User: Which surface does this nanobody cover on its target, a type II toxin-antitoxin system RelE/ParE family toxin from Phyllobacteriaceae?

Target: MKLVFLASTKPDLEWFRTYYEKIFPEGAGAARRQYVKAIDNIVFNPYIGRQVGMEGLRKFPVRKTPFAIVYEVFDDRVEIIRIWDQRADPELLELHEEAAVLE

Starting nanobody: QVQLQESGGGLVQAGGSLRLSCAASGRTFVPYLMGWFRQAPGKEREFVAAIDLIFGDTKYVDSVKGRFTISRDNSKNTVYLEMNSLKPEDTAVYYCGATVQYRTRPIGAEDYDYWGQGTQVTVSS

Structure prediction before any mutation:
């Protein structure tokens, strides 16, 4: 199963890096391991995340972090749409769902 | 689709320094990993260095460790290779590569999905 990151993740990745470089650097090592495990779980079983919003759209937590991976499953690939800080305004997540689909 | 543009190559004397740049652009995907390869005439393309664009983890071939530094500027989607203490055996065409597909250990040329056109580095003795 092919897995790719959509451009919609770019500001999320910048926040994720800033968070673990400046806000909570002590947690960076553990977050890295949990992020890798979350991605590996999704690659192994793309339906492991819970369904959210539109059909095919799923969310899977990065354990022990405030972040979750929002992704969509296609026949030939998984597209990572967001790496979402769950403490952020949920309306910002929904605005980006339509933009990701339109690309 | 990701497009890669290298710059910064040139002629330098042994012991000198160069800084290569690789700008990645694309409307749909973000590169997961970017790296540098080099190819001297009559030789296979050789891995030089790579950087993870999520955590900034780096990897180098042994022959360049301590002399070359790979770094990133994710706000510009650009990766740099600082080359110090250059030797004539570093002479090659340097290629920037990127992968947008998640891979557990992308270290071979086959693991990279997109390539730049290459930039020549020539180190004279």
């Amino acid at each position: 199963m092919k897995l790719v990151f959509l451009a919609s993740t770019k500001p999320d990745l910048e926040w994720f890096r800033t968070y673990y470089e400046k806000i909570f650097p002590e947690g960076a090592g553990a977050a890295r391991r949990q992020y890798v495990k979350a991605i590996d779980n999704i690659v192994f079983n793309p339906y492991i995340g819970r369904q959210v919003g539109m059909e095919g759209l799923r969310k899977f937590p990065v354990r022990k972090t405030p972040f979750a991976i929002v992704y969509e499953v296609f026949d030939d690939r998984v597209e990572i749409i967001r790496i979402w800080d769950q403490r952020a305004d949920p309306e910002l997540l929904e605005l980006h769902e339509e933009a990701a689909v339109l690309e | 689709q990701v497009q890669l543009q290298e710059s910064g190559g040139g002629l330098v004397q042994a012991g000198g320094s160069l800084r290569l740049s690789c700008a990645a652009s694309g409307r749909t995907f973000v590169p997961y990993l970017m790296g540098w390869f080099r190819q001297a005439p009559g030789k296979e393309r050789e891995f030089v260095a790579a950087i993870d664009l999520i955590f900034g983890d780096t990897k180098y071939v042994d022959s360049v460790k301590g002399r070359f530094t790979i770094s990133r500027d994710n706000s510009k989607n650009t990766v740099y290779l600082e080359m110090n203490s250059l030797k004539p055996e570093d002479t090659a065409v340097y290629y920037c590569g990127a992968t947008v597909q998640y891979r557990t250990r992308p270290i071979g040329a086959e693991d990279y999905d997109y390539w730049g056109q290459g930039t020549q580095v020539t180190v004279s003795s």

Expert: It covers the toxin's N-terminal strand, around Leu3 to Phe5, and the neighboring helices, which contribute Leu13, Phe16, Tyr35, Ile39 and Val43. Charged toxin residues, including Arg17, Arg32 and Asp40, border this hydrophobic patch. All structures and binding outcomes here are computed, and none is measured.

Numbering is sequential along each chain, without an antibody scheme. Every substitution is in the nanobody, and each mutant is compared with the parent, the best design up to that point.

User: What happens with isoleucine in place of Tyr102, in CDR3?

Expert: The mutant ranks lower. Tyr102 makes a backbone hydrogen bond with the toxin's Leu3, lies against Leu3, Ile39 and Val43, and hydrogen-bonds to Asp40. The mutant has no reliable predicted placement. Isoleucine is hydrophobic, but probably lacks the reach and polar tip this site suits.

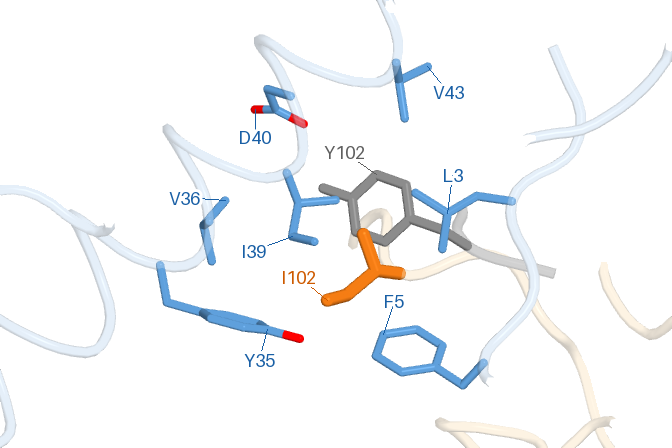
Isoleucine in place of Tyr102 near toxin Leu3, Ile39, Asp40 and Val43, with the old side chain gray, the new one orange and the toxin's residues blue. Throughout, dashed lines are the polar contacts of just the one model drawn; a bond that most other predictions lack is treated as absent in the text.

User: How about arginine in place of Thr28, histidine in place of Phe29, glycine in place of Tyr32 and serine in place of Asp57?

Expert: Together they are predicted to be harmful. In the parent, Thr28 bonds to the toxin's Ala7 through the backbone, Phe29 covers Val4 and Leu6, Tyr32 touches Phe5, and Asp57 forms a salt bridge with Arg32. The mutant's position is uncertain. Losing hydrophobic surface and a charge pair could explain the drop, but no single substitution can be blamed.

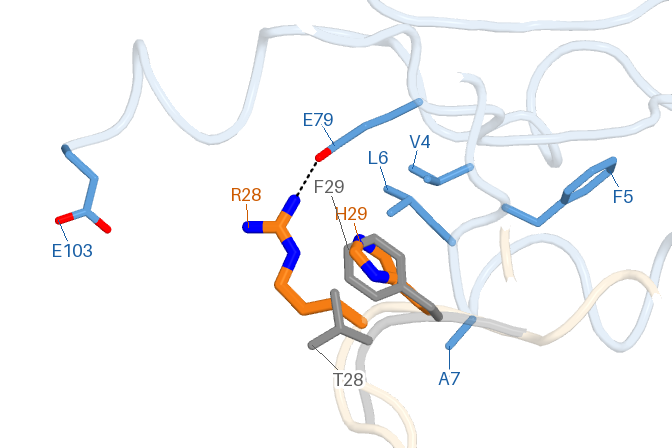
Arginine in place of Thr28 and histidine in place of Phe29, near toxin Val4, Leu6 and Ala7.

User: And tryptophan in place of Val30, arginine in place of Leu53, threonine in place of Ile54 and lysine in place of Tyr102?

Expert: This combination ranks lower. Besides the Tyr102 contacts, it puts at risk Val30's backbone bond to toxin Phe5, Leu53's backbone bond to Arg17, and Ile54's packing against Phe5, Leu13 and Tyr35. No dependable complex emerges. Added bulk and charge may both suit this hydrophobic patch poorly.

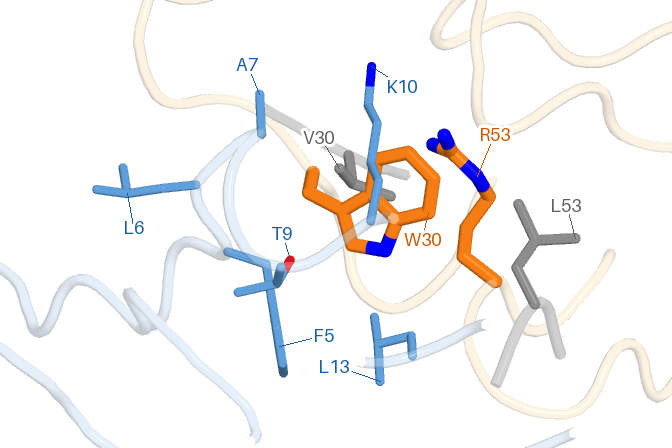
Tryptophan in place of Val30 and arginine in place of Leu53, near toxin Phe5, Ala7, Lys10 and Leu13.

User: What about valine in place of Arg103, valine in place of Thr104, glycine in place of Arg105 and valine in place of Ile107?

Expert: The mutant ranks higher and becomes the parent. None of these CDR3 positions touches the toxin consistently before or after, so contacts do not explain the gain. Removing the arginines lowers the positive charge and glycine may reshape the loop, but the effects cannot be separated.

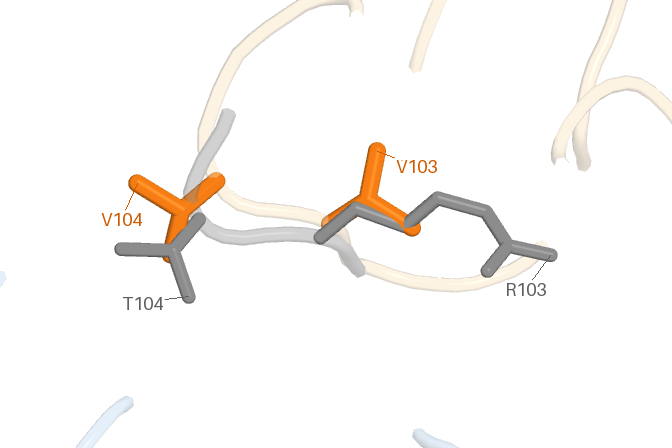
Valine in place of Arg103 and valine in place of Thr104, with no toxin residue close enough to draw.

User: What does histidine in place of Phe55 do?

Expert: It is predicted to be very harmful. Phe55, in CDR2, nestles against the toxin's Phe16, Ala31, Arg32 and Tyr35, whereas the mutant cannot be placed with confidence. Histidine keeps a ring, but a smaller and more polar one, which suggests that this site needs a nonpolar face.

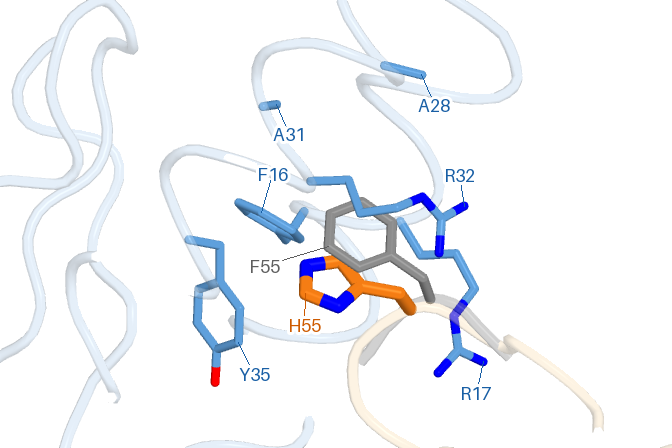
Histidine in place of Phe55, laid onto the parent's pose near toxin Phe16, Arg32 and Tyr35.

User: Consider tyrosine in place of Phe29, proline in place of Val30, alanine in place of Leu33 and leucine in place of Ile54.

Expert: That mutant ranks far lower. In the parent, Phe29 and Val30 lie along the toxin's first strand, Ile54 meets Phe5, Leu13, Phe16 and Tyr35, and Leu33 makes no lasting contact. The new arrangement is unresolved. Proline has no backbone NH to donate and could disturb Val30's pairing with toxin Phe5, though the other substitutions may contribute.

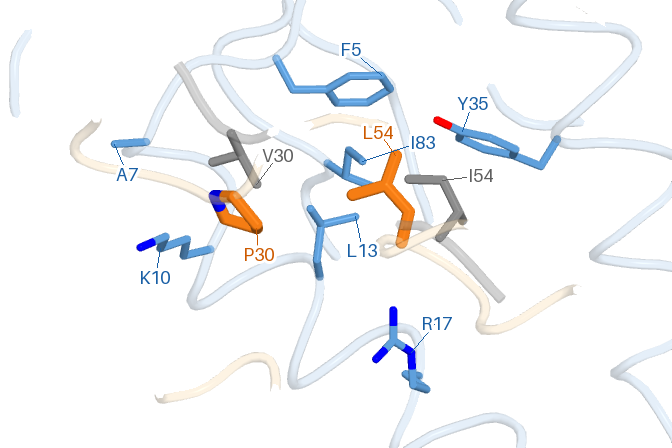
Leucine in place of Ile54 and proline in place of Val30, laid onto the parent's pose near toxin Phe5, Leu13 and Tyr35.

User: How does lysine in place of Tyr32 fare?

Expert: It ranks far lower. Tyr32, in CDR1, rests against the toxin's Phe5, and with lysine there is no trustworthy placement. A flexible, charged chain is probably a poor replacement for a ring that covers Phe5 and may also support the loop.

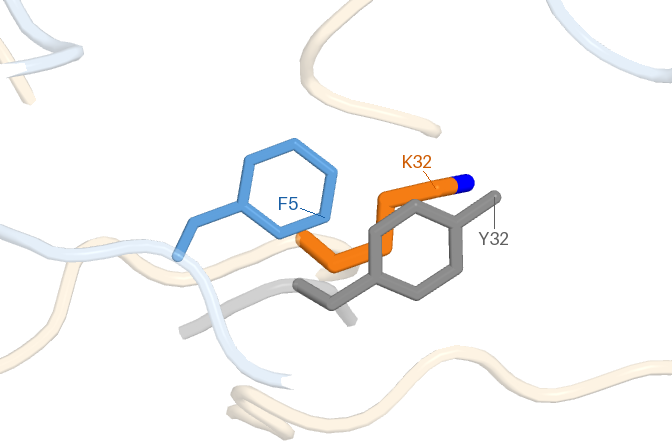
Lysine in place of Tyr32, beside toxin Phe5.

User: And methionine in place of Arg27?

Expert: This substitution is predicted to be helpful and is carried forward. Arg27 only grazes the toxin's Ala7, and methionine makes no consistent contact. Nearby, Val30 shifts its packing from toxin Ala7 to Phe5, and Thr28 loses its backbone bond to Ala7. CDR1 may settle differently, but the contacts offer no clear cause.

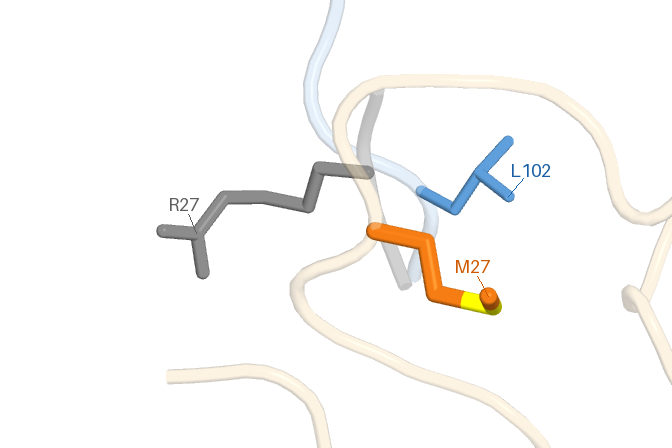
Methionine in place of Arg27, near the toxin's Leu102.

User: What comes of asparagine in place of Phe29?

Expert: The mutant ranks lower. In this parent, Phe29 spreads over the toxin's Val4, Phe5, Leu6 and Glu79, while asparagine reaches only Val4. The nanobody's Ile54 also loses touch with toxin Leu13. A small polar amide seems to cover this hydrophobic stretch poorly.

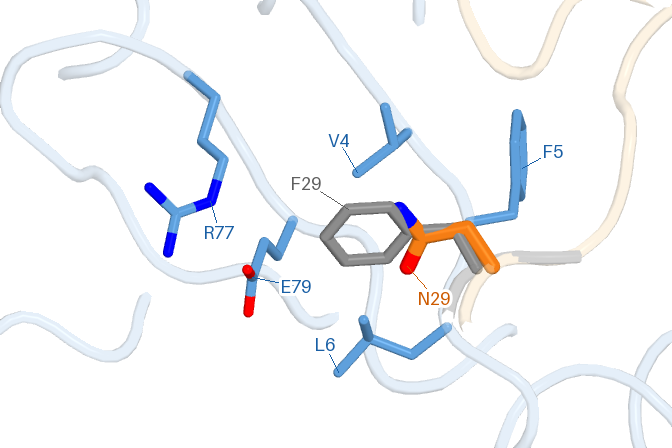
Asparagine in place of Phe29, near toxin Val4, Phe5, Leu6 and Glu79.

User: What about alanine in place of Leu53?

Expert: It is predicted to be harmful. Here Leu53 leans on the toxin's Phe5 and Leu13 and bonds to Arg17 through its backbone, whereas alanine only brushes Leu13 and Arg17. Val30 moves from toxin Phe5 to Leu13, and Thr28 regains its bond to Ala7. Alanine may be too small to keep CDR2 seated.

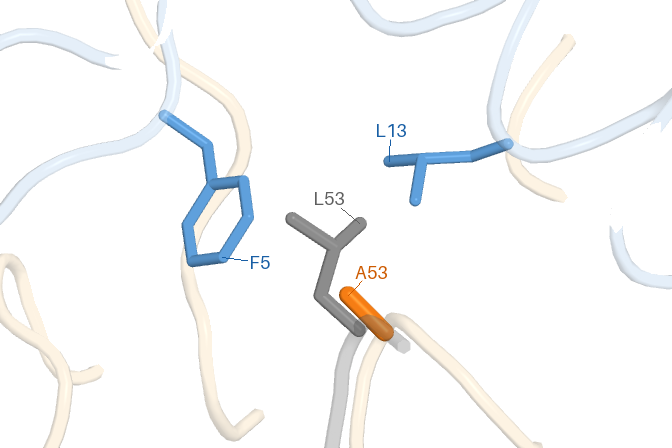
Alanine in place of Leu53, near toxin Phe5 and Leu13.

User: How does valine in place of Thr99 compare?

Expert: It ranks far higher, making this mutant the parent. Neither residue, at the base of CDR3, has a steady contact with the toxin. Elsewhere, Leu53 leaves toxin Phe5 and the framework's Arg72 approaches the like-charged Arg17, neither of which explains a gain. Replacing a hydroxyl with a methyl might improve packing within the nanobody and steady the loop.

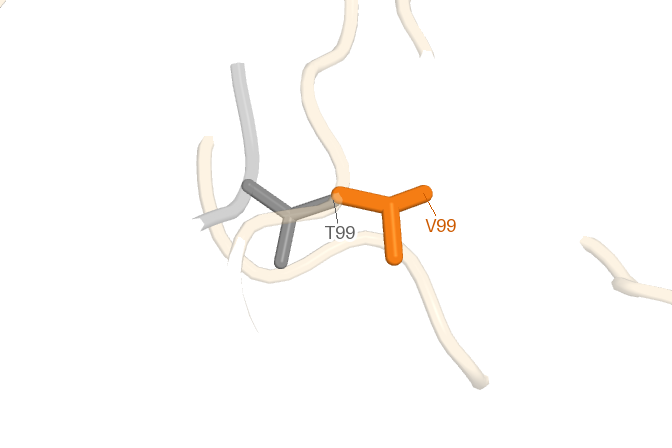
Valine in place of Thr99, with no toxin residue close enough to draw.

User: And phenylalanine in place of Val104?

Expert: The prediction is that it is very harmful. Val104 now sits against the toxin's Asp40 and Val43. Phenylalanine keeps those contacts and adds Phe44, so the contacts alone do not explain the drop. The larger ring may crowd CDR3, and touching more of the toxin need not mean a better fit.

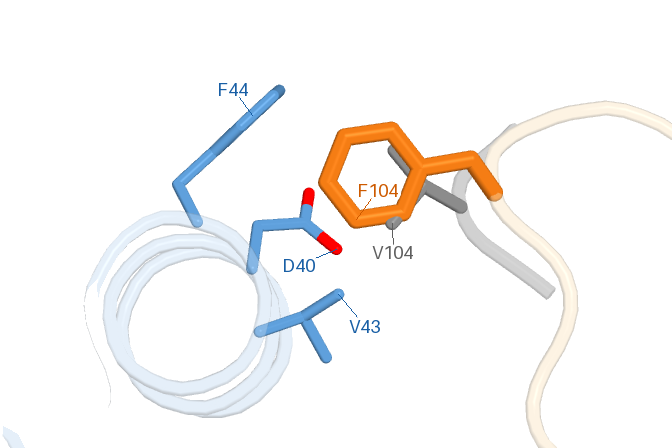
Phenylalanine in place of Val104, near toxin Asp40, Val43 and Phe44.

User: What happens with valine in place of Tyr102?

Expert: This mutant ranks far lower. Valine keeps the backbone bond and packing with the toxin's Leu3 and picks up Phe5, but gives up Ile39, Val43 and the hydrogen bond to Asp40. Arg72 also moves away from toxin Arg17. As with isoleucine, a short branched side chain appears unable to bridge strand and helix.

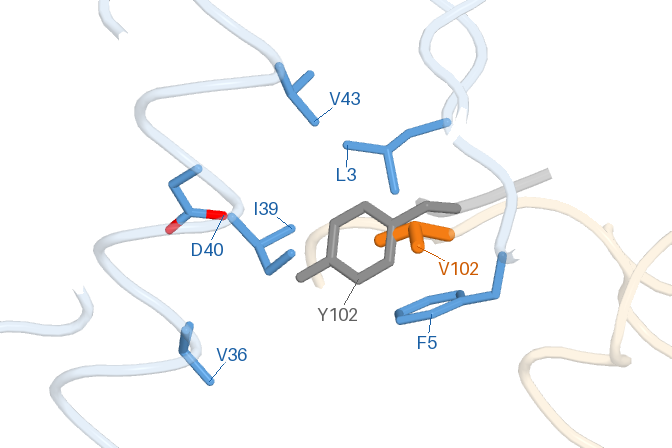
Valine in place of Tyr102, near toxin Leu3, Phe5, Ile39, Asp40 and Val43.

User: How about phenylalanine in place of Leu53?

Expert: It is predicted to be harmless, with no gain, so leucine stays. In this parent, Leu53 contributes a backbone bond to the toxin's Arg17, while phenylalanine merely skims Leu13. Given the alanine result, some hydrophobic bulk may matter here more than a particular contact.

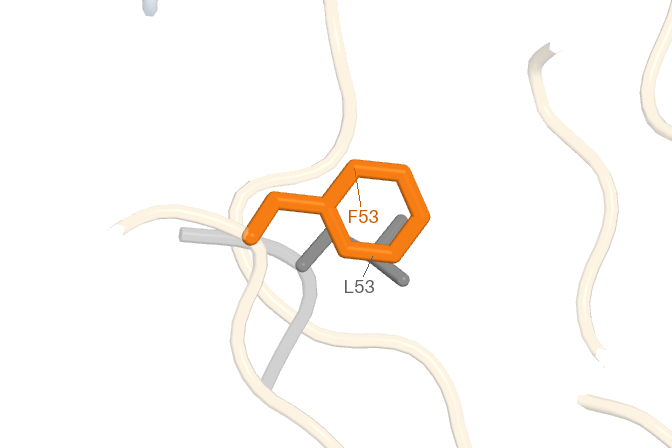
Phenylalanine in place of Leu53, with no toxin residue close enough to draw.

User: What does valine in place of Phe29 do?

Expert: The mutant ranks about level with the parent, which is retained. Valine keeps the toxin's Val4 and Phe5 but no longer reaches Leu6 or Glu79. Since asparagine is similar in size yet ranks lower, nonpolar character seems more important than a ring.

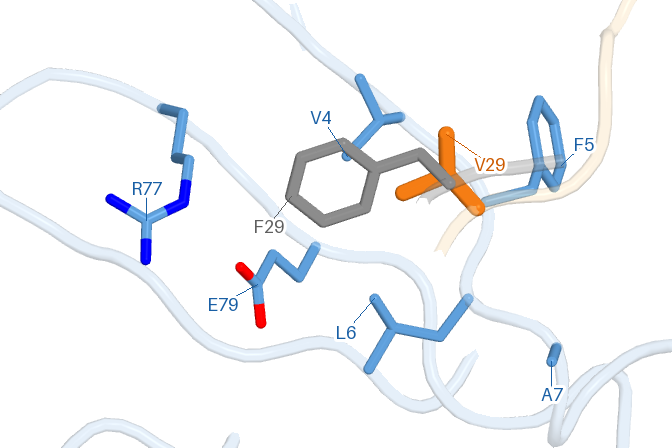
Valine in place of Phe29, near toxin Val4, Phe5 and Leu6.

User: Consider leucine in place of Phe29, leucine in place of Phe55, phenylalanine in place of Tyr102 and isoleucine in place of Val104.

Expert: Although each is conservative, the set ranks far lower. The parent uses these positions to cover the toxin's strand and helices, and the mutant has no convincing placement. It lacks the ring beside toxin Phe16 and Tyr35 and the hydroxyl that can bond to Asp40, and adds bulk beside Val43. Any of these could matter.

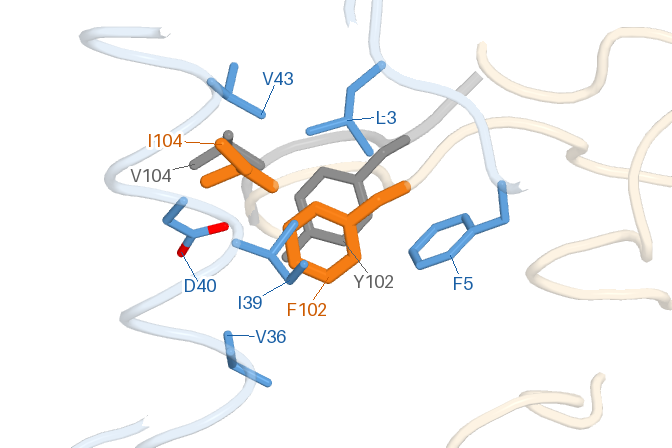
Phenylalanine in place of Tyr102 and isoleucine in place of Val104, laid onto the parent's pose near toxin Leu3, Ile39, Asp40 and Val43.

User: And glutamate in place of Asp57?

Expert: The ranking is essentially unchanged, and aspartate stays. Both side chains lie against the toxin's Arg32 and form a salt bridge with it. The flexible arginine presumably accommodates either length of acid.

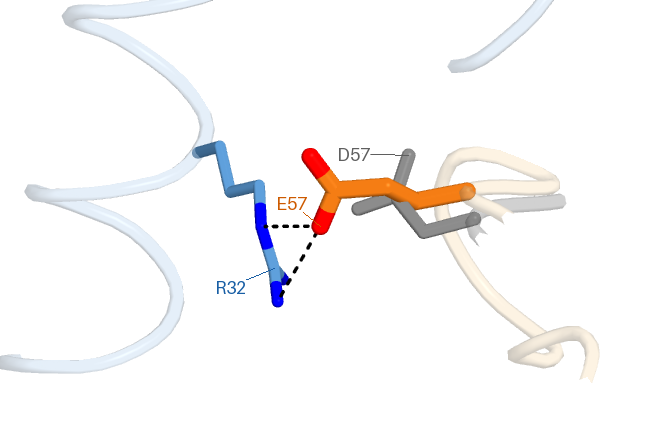
Glutamate in place of Asp57, beside toxin Arg32.

User: What about leucine in place of Phe29 on its own?

Expert: It is predicted to be harmless but no better, so the parent stands. Leucine holds the toxin's Val4 and Leu6 while releasing Phe5 and Glu79. This fits a tolerant hydrophobic site, and suggests that the drop in the combined mutant containing it involves the other substitutions.

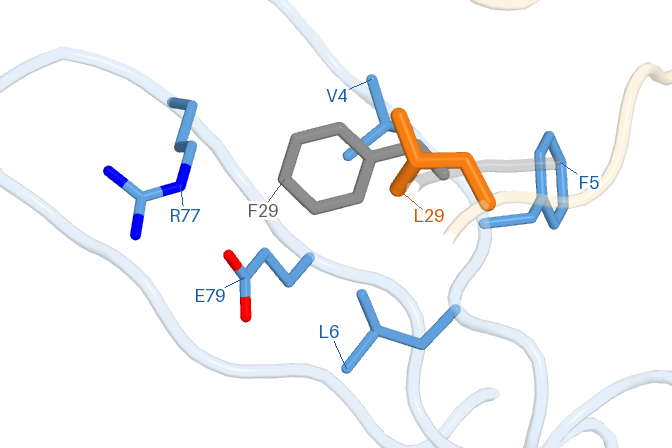
Leucine in place of Phe29, near toxin Val4, Phe5 and Leu6.

User: Which design is best overall?

Expert: It is the one with methionine in place of Arg27, valine in place of each of Thr99, Arg103, Thr104 and Ile107, and glycine in place of Arg105. It ranks far higher than the start, and its predicted interface is moderately confident.

Final nanobody: QVQLQESGGGLVQAGGSLRLSCAASGMTFVPYLMGWFRQAPGKEREFVAAIDLIFGDTKYVDSVKGRFTISRDNSKNTVYLEMNSLKPEDTAVYYCGAVVQYVVGPVGAEDYDYWGQGTQVTVSS

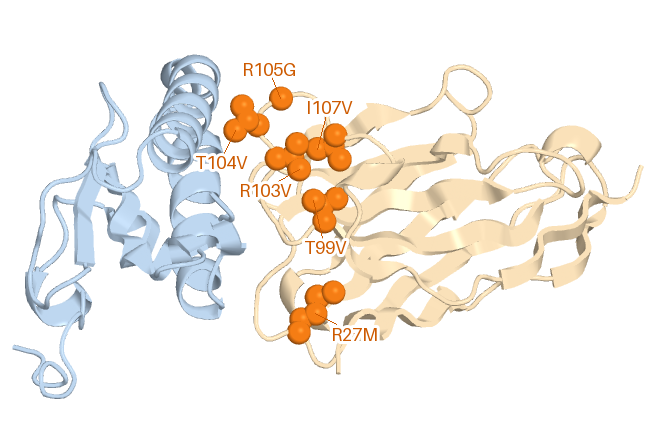
The whole final complex, with the toxin pale blue, the nanobody pale orange and the side chains that differ from the start as orange spheres.

User: So what does this target want from a binder?

Expert: The predictions favor keeping aromatic residues at the center of the interface: Tyr102 reaching from toxin Leu3 to Ile39, Val43 and Asp40, Phe55 against Phe16, Arg32 and Tyr35, and Tyr32 against Phe5. Val30 and Tyr102 pair with the toxin's strand through their backbones. Ile54 packs between toxin Phe5, Leu13 and Tyr35, although neither it nor Val30 is varied alone.

Around that core, the predictions accept phenylalanine, valine or leucine at nanobody position 29, leucine or phenylalanine at 53, and either acid at 57 opposite toxin Arg32. They prefer valine to phenylalanine at 104. The gains come from positions with little or no direct contact when changed, notably valine at 99, so support for the loops may matter too.

The substitutions they disfavor are short branched side chains at 102, histidine at 55, lysine at 32, asparagine at 29, alanine at 53 and a bulky ring at 104.